The target is a glycosyltransferase family 2 protein from Bacillota, possibly just one domain of it. The site spans a helix and neighbouring strands, where lysines and glutamates sit among hydrophobic side chains. Our binder is a nanobody, numbered sequentially along its chain. Every structure and binding effect here is computed, not measured.

Target sequence: MSENKEPLVTTVITTYKRKPEIVKRALDSIVGQTYDNIEIFVVNDCPTDKKLIEDLKNMIASSSGDRTVHYIVVEKNGGACRARNIALEKAKGKYFACLDDDDEWLPKKIELQVRALEEHPDAVIAYCNAVIRYADIGKETVRFNKKTK

Starting nanobody: QVQLVESGGGLVQPGGSLRLSCAASGFTRSDYGIAWFRQAPGKEREGVSWLDTYFDDTTYVDSVKDRFTISRHNANNTVYLQMNMLKPEDTAIYYCAALPFNFEIRDSELFDYWGQGTQVTVSS

Structure prediction before any mutation:
Amino acid sequence: MSENKEPLVTTVITTYKRKPEIVKRALDSIVGQTYDNIEIFVVNDCPTDKKLIEDLKNMIASSSGDRTVHYIVVEKNGGACRARNIALEKAKGKYFACLDDDDEWLPKKIELQVRALEEHPDAVIAYCNAVIRYADIGKETVRFNKKTK
Amino acid sequence: QVQLVESGGGLVQPGGSLRLSCAASGFTRSDYGIAWFRQAPGKEREGVSWLDTYFDDTTYVDSVKDRFTISRHNANNTVYLQMNMLKPEDTAIYYCAALPFNFEIRDSELFDYWGQGTQVTVSS
Repeated sequence: MSENKEPLVTTVITTYKRKPEIVKRALDSIVGQTYDNIEIFVVNDCPTDKKLIEDLKNMIASSSGDRTVHYIVVEKNGGACRARNIALEKAKGKYFACLDDDDEWLPKKIELQVRALEEHPDAVIAYCNAVIRYADIGKETVRFNKKTK
Repeated sequence: QVQLVESGGGLVQPGGSLRLSCAASGFTRSDYGIAWFRQAPGKEREGVSWLDTYFDDTTYVDSVKDRFTISRHNANNTVYLQMNMLKPEDTAIYYCAALPFNFEIRDSELFDYWGQGTQVTVSS
């Protein structure tokens, strides 16, 4: 575990039947964040396509850099919400952020959004490890979810 | 370069115990995945136990639950499989295998690194 005093941010990409190079663009945008204390989940919701499972595994291995990346293949297809909840149950971060598998973040998005959230210590934490999204922030900003109690 | 070396196999009577060791070297990170597989004569290789070193999660195939325990000793980077209450059907070559970072993958075909195997024989 890092002894970094910055709060850990859990980030999640969920993917279903998506070309690995498209998922790579999303993953690279998280790996390249200026914020250091990130863990990354890639949740593949297609357990039946063995070729895709292997191609994603190899892409993730080559693209992870020094980041902690967890690749999960679900046991049964269940949709994006269920796939995100699998990551939430394992998440160690104070903050939780989702990135669509066909999208990308600008390099400073997590750094800036964490700074803003730390200025508001009454942030909501999701019940049963579900989080409330700050989803209406524009496409140039990082989406952050906080756990609610 | 990742290298895996198994040891600890042998001949044992039913009900006996063995501890297998997998000495791992060449990992550049502490968040790798490691597992034990086995292959009995005439059968396909099957997963036995999986260890996730980031979450410290362990998983077992149902047929060995409560009899086998996977563990890791960080100081010597060795993974163990403690096998208790051994049965003749546990007779197999046991392999340790690894992924270079944390995957929740159980299929043997997706593991990147393999040891040479160690024979476990449970005689009646």

At the outset, the binder's CDR3 pairs its backbone with target Tyr71 through Asn102 and Glu104, and forms salt bridges to target Lys50, Lys57 and Lys90. In CDR2, Tyr54 and Phe55 lie against target His70. Each mutant is made from the working design, the best so far, and compared with it. All mutations are in the binder.

Is the Leu99→Asp mutant predicted to be a stronger binder? No, a weaker one, so leucine stays. This CDR3 residue only grazes target Lys57. Aspartate might seem a good partner for lysine, but the mutant has no reliable pose. Perhaps leucine supports the loop in a way a charged residue cannot.

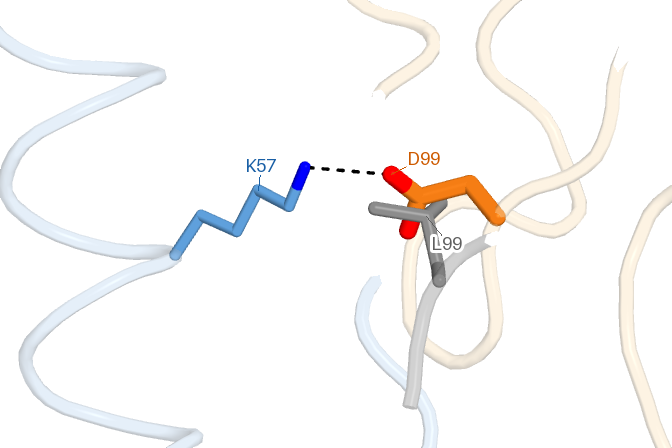
Leu99→Asp near target Lys57, with the old side chain gray, the new one orange and target residues blue. In every panel, a dashed line is a polar contact in that particular model; a bond that most other predictions lack is treated as absent in the text.

Does Tyr54→Phe make a better binder in the model? No, a worse one, and we keep tyrosine. In CDR2 it hydrogen-bonds to target Glu39 and rests against Thr68, His70 and Lys92. Phenylalanine lacks the hydroxyl, so losing the Glu39 bond is a plausible cause, though the mutant's placement is too uncertain to check.

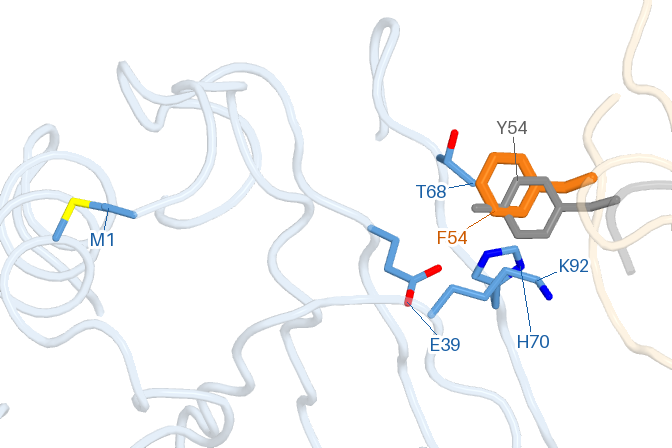
Tyr54→Phe with target Glu39, Thr68, His70 and Lys92.

Is Leu99→Trp expected to bind more strongly or more weakly than the working design? Far more weakly, and it is dropped. Leucine's light touch on target Lys57 gives way to no credible pose at all. With both a charged and a bulky replacement failing, we may infer that leucine's size and hydrophobicity suit the loop.

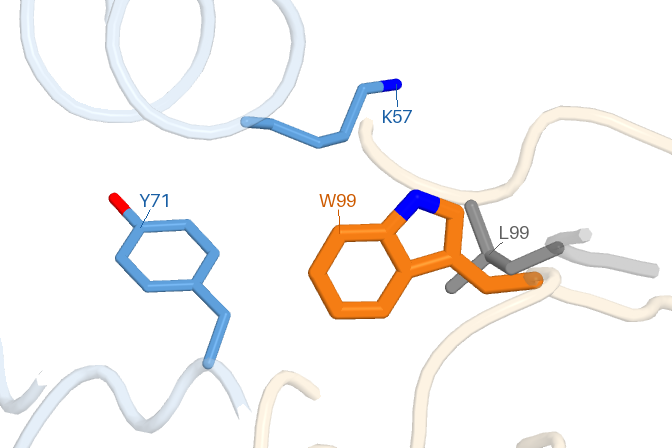
Leu99→Trp beside target Lys57 and Tyr71.

Do Tyr54→Trp and Asp107→Glu together improve predicted binding? No, they are a step back, and neither is kept. The first enlarges the ring beside target His70; the second lengthens the CDR3 acid that pairs with target Lys50. Either could upset the fit, but the pose is unreliable and we cannot divide the blame.

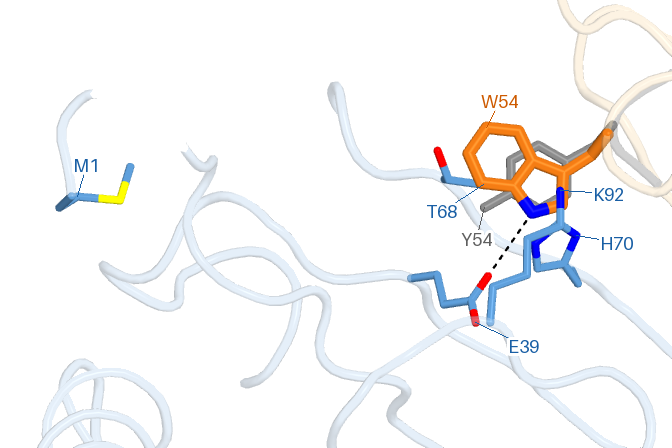
Tyr54→Trp with target Glu39, Thr68, His70 and Lys92.

Is the mutant with Asn102→Asp and Leu110→Phe modelled as a poorer binder? No, a better one, and it becomes the working design. Asp102 keeps asparagine's contacts with target His70 and Tyr71. Further along CDR3, leucine lay against target Glu54, whereas phenylalanine also covers Lys50 and Ile53, a stretch of helix whose carbon-rich side chains should suit a ring. Binder Glu109 gains a salt bridge to Lys50, although binder Asp112 comes close to the like charge of Glu54. The two mutations share the credit.

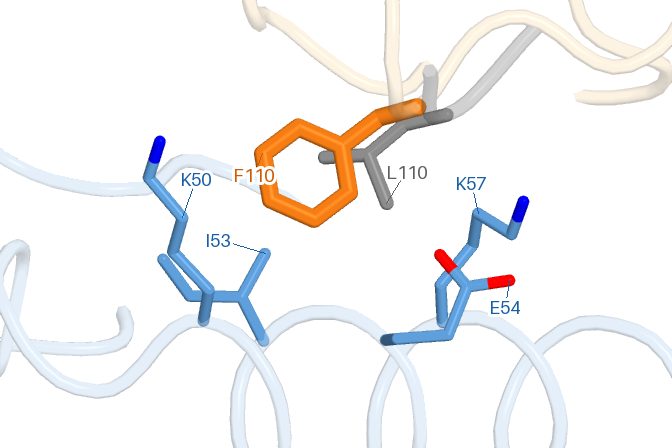
Leu110→Phe against target Lys50, Ile53, Glu54 and Lys57.

Is Arg106→Pro computed to be a stronger binder? No, much weaker, so arginine remains. It scarcely reaches target Glu75, yet the mutant cannot be placed with confidence. Proline restricts the backbone and removes a positive charge near that acid, and either might unsettle CDR3.

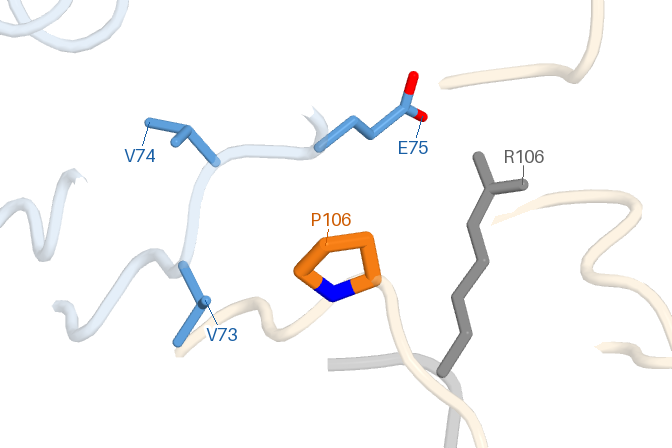
Arg106→Pro near target Val73, Val74 and Glu75.

Do Glu104→Tyr and Phe110→Leu give a better predicted binder? No, a far worse one, and both are discarded. Glu104 lies on target Ile72 and forms a salt bridge with Lys90, which tyrosine cannot make. Leucine meanwhile gives up the ring on the helix. No dependable pose emerges, and both losses may contribute.

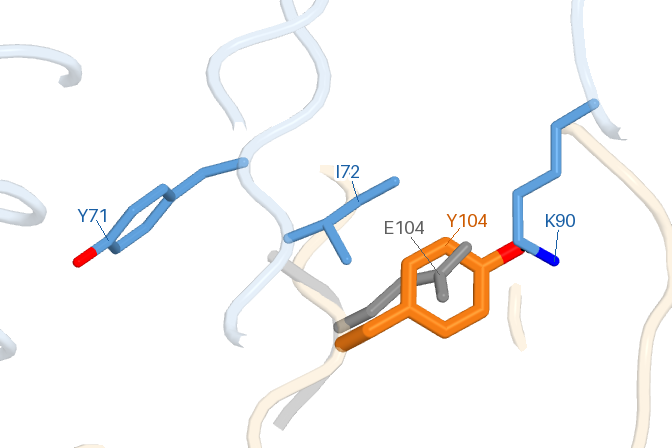
Glu104→Tyr with target Tyr71, Ile72 and Lys90.

Is Gly33→Tyr stronger or weaker than the working design, as modelled? Stronger, and we carry it forward. Neither residue at this CDR1 position has a lasting contact with the target, but other contacts shift. Binder Leu99 settles on target Lys57, and Phe103 on Ile60 and Ala61. Binder Phe101 leaves Lys57 and Ile60, and Arg29 loses its hydrogen bond to the backbone of target Arg67. The tyrosine may act indirectly, by shaping CDR3.

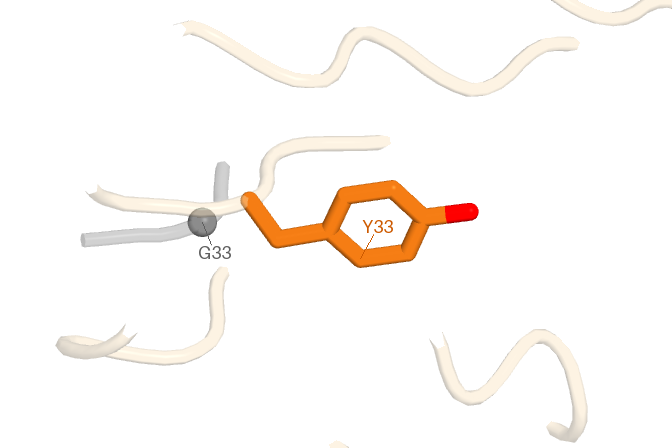
Gly33→Tyr, with no target residue close enough to be drawn.

Does Asp112→Ile represent an improvement in predicted binding? No, a regression, so aspartate stays. It forms a salt bridge from CDR3 to target Lys57, while isoleucine finds no steady partner, and binder Leu99 loses that lysine too. A hydrophobic side chain seems a poor substitute for the charge here.

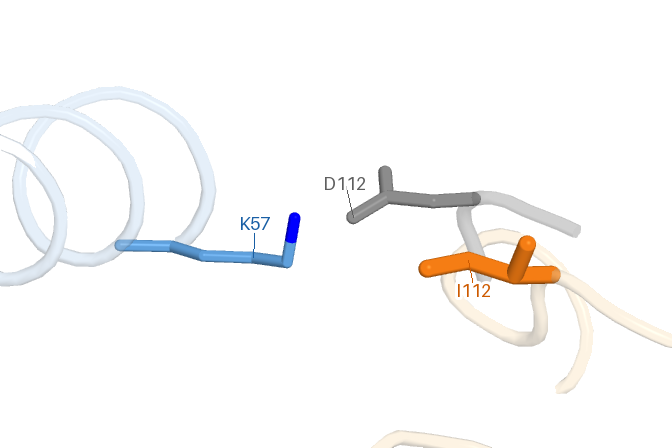
Asp112→Ile near target Lys57.

Is the mutant with Glu104→Trp and Asp107→Gln expected to bind more poorly? Yes, much more poorly, and we keep neither. Tryptophan preserves the backbone bonds to target Tyr71 and Val73 and lies against Ile72 and Lys90, but the Lys90 salt bridge is gone. Glutamine gives up the bridge to target Lys50 and merely brushes Pro47. Packing apparently cannot repay the lost charges, though we cannot say which matters more.

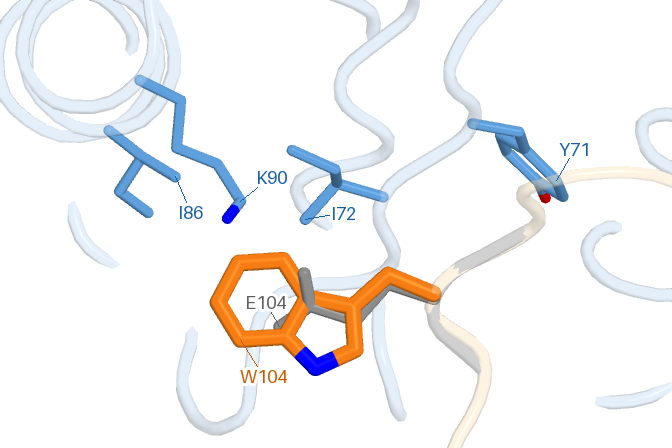
Glu104→Trp with target Tyr71, Ile72, Ile86 and Lys90.

Is Asp102→Asn predicted to be a stronger binder? Yes, and the working design takes back its original asparagine. The hydrogen bond moves from target His70 to the backbone of Val69, plausibly because an amide can donate to a carbonyl where aspartate cannot. Binder Phe101 gains target Thr68 and His70, while Tyr54 releases Glu39, Thr68 and Lys92, so its Glu39 bond is dispensable in this setting. The result also suggests that Phe110 drove the earlier paired gain, although Tyr33 has arrived since.

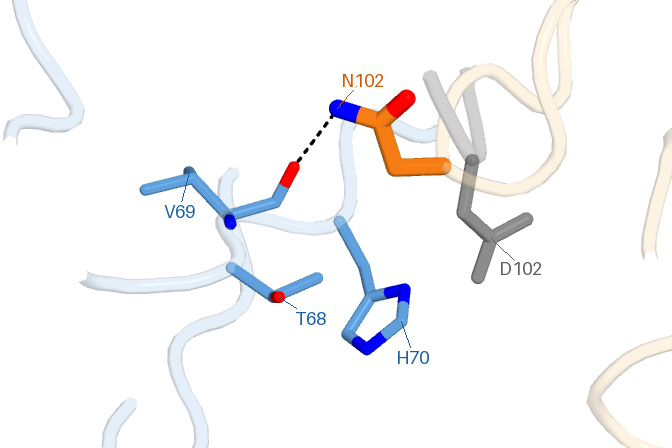
Asp102→Asn beside target Thr68, Val69 and His70.

Do Phe103→Gln and Glu104→Gly make a better binder in the model? No, a far worse one, and both are rejected. The ring's contacts with target Lys57, Ala61 and Tyr71 vanish, as does the glutamate's bridge to Lys90. Gln103 takes over the backbone bonds to Tyr71 and Val73, leaving Gly104 hardly in contact, and binder Asn102 loses Val69. The loop appears to slip along the strand once both side chains are gone.

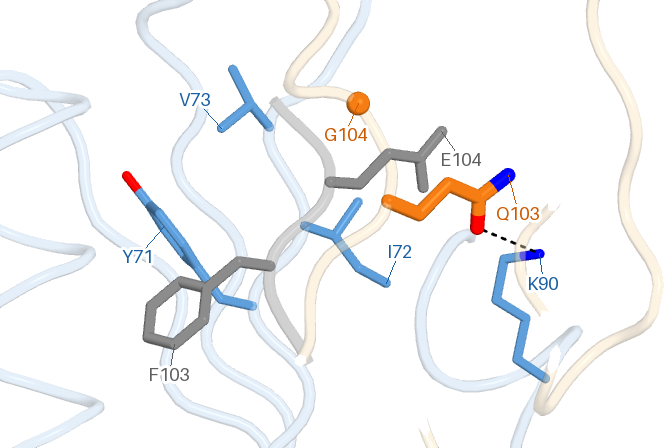
Phe103→Gln and Glu104→Gly with target Tyr71, Ile72, Val73 and Lys90, the old binder laid onto the new pose.

Is Phe103→Tyr computed to be stronger or weaker than the working design? Neither, about on par, so phenylalanine stays. Tyrosine still lies on target Lys57 and Tyr71 but loses Ala61, and binder Ile105 comes off Lys57. The ring seems to do the work, with no net benefit from the hydroxyl.

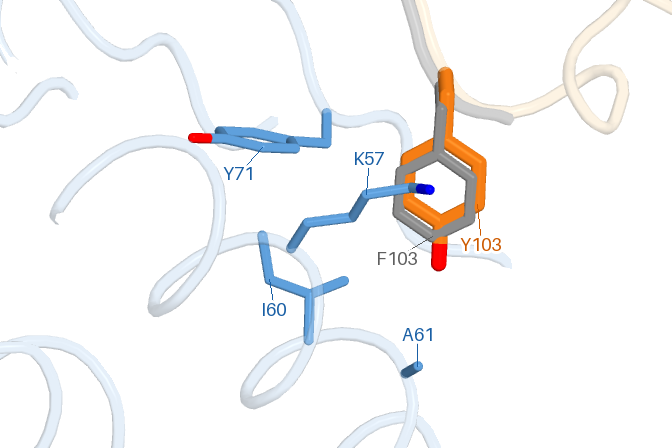
Phe103→Tyr among target Lys57, Ile60, Ala61 and Tyr71.

Does Phe103→Trp improve predicted binding? No, it is neither better nor worse, and phenylalanine again stays. The larger ring keeps the old contacts and adds target Ile60, but binder Asp112 loses its bridge to Lys57. The gain and loss may cancel.

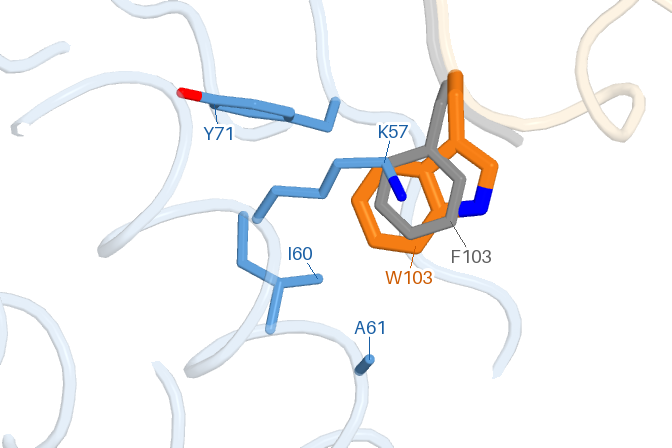
Phe103→Trp among target Lys57, Ile60, Ala61 and Tyr71.

Is Asp52→Asn modelled as a poorer binder? No, a better one, and we adopt it. Neither side chain at this CDR2 position holds a contact with the target. Binder Arg106 now rests on target Glu75, and Phe55 leaves Lys92, but these small shifts do not clearly explain the gain.

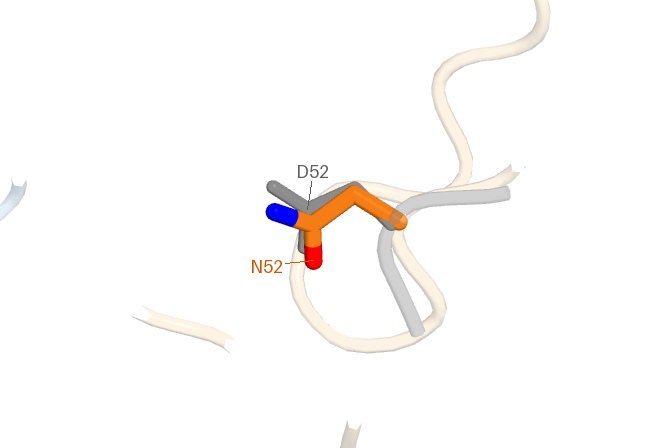
Asp52→Asn, with no target residue close enough to be drawn.

That mutant is the best overall, carrying Gly33→Tyr, Asp52→Asn and Leu110→Phe. Its interface is confidently modelled, and it is predicted to bind far better than the starting nanobody.

Final nanobody: QVQLVESGGGLVQPGGSLRLSCAASGFTRSDYYIAWFRQAPGKEREGVSWLNTYFDDTTYVDSVKDRFTISRHNANNTVYLQMNMLKPEDTAIYYCAALPFNFEIRDSEFFDYWGQGTQVTVSS

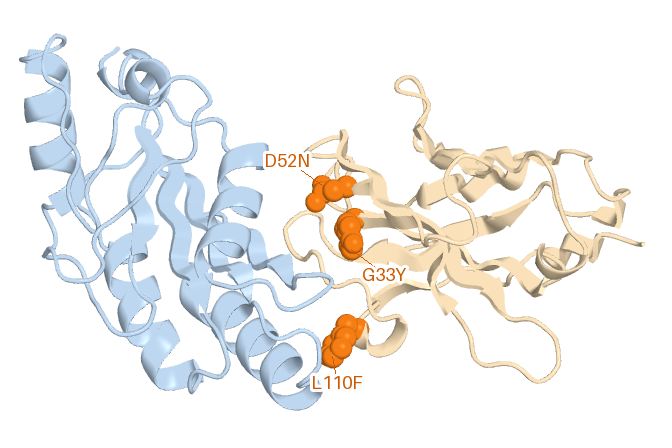
The final complex, with the target pale blue, the binder pale orange and side chains that differ from the start as orange spheres.

So what does this target want? The predictions favor a CDR3 that pairs its backbone with target Tyr71 and Val73, with asparagine at binder position 102 and an aromatic ring at 103, where phenylalanine, tyrosine and tryptophan serve about equally. Binder Ile105 and Phe110 cover the helix around target Ile53, while Tyr54, Phe55 and Phe101 gather on target His70.

They also favor acids facing the target's lysines: binder Asp57 and Glu104 for Lys90, Asp107 and Glu109 for Lys50, and Asp112 for Lys57. Binder Arg106 supplies the opposite charge for target Glu75. Away from direct contact, tyrosine is preferred at binder position 33 and asparagine at 52.

The predictions argue against removing the acids at binder positions 104, 107 and 112, though only the last was tested alone. They also disfavor proline at 106, aspartate or tryptophan at 99, and phenylalanine at 54.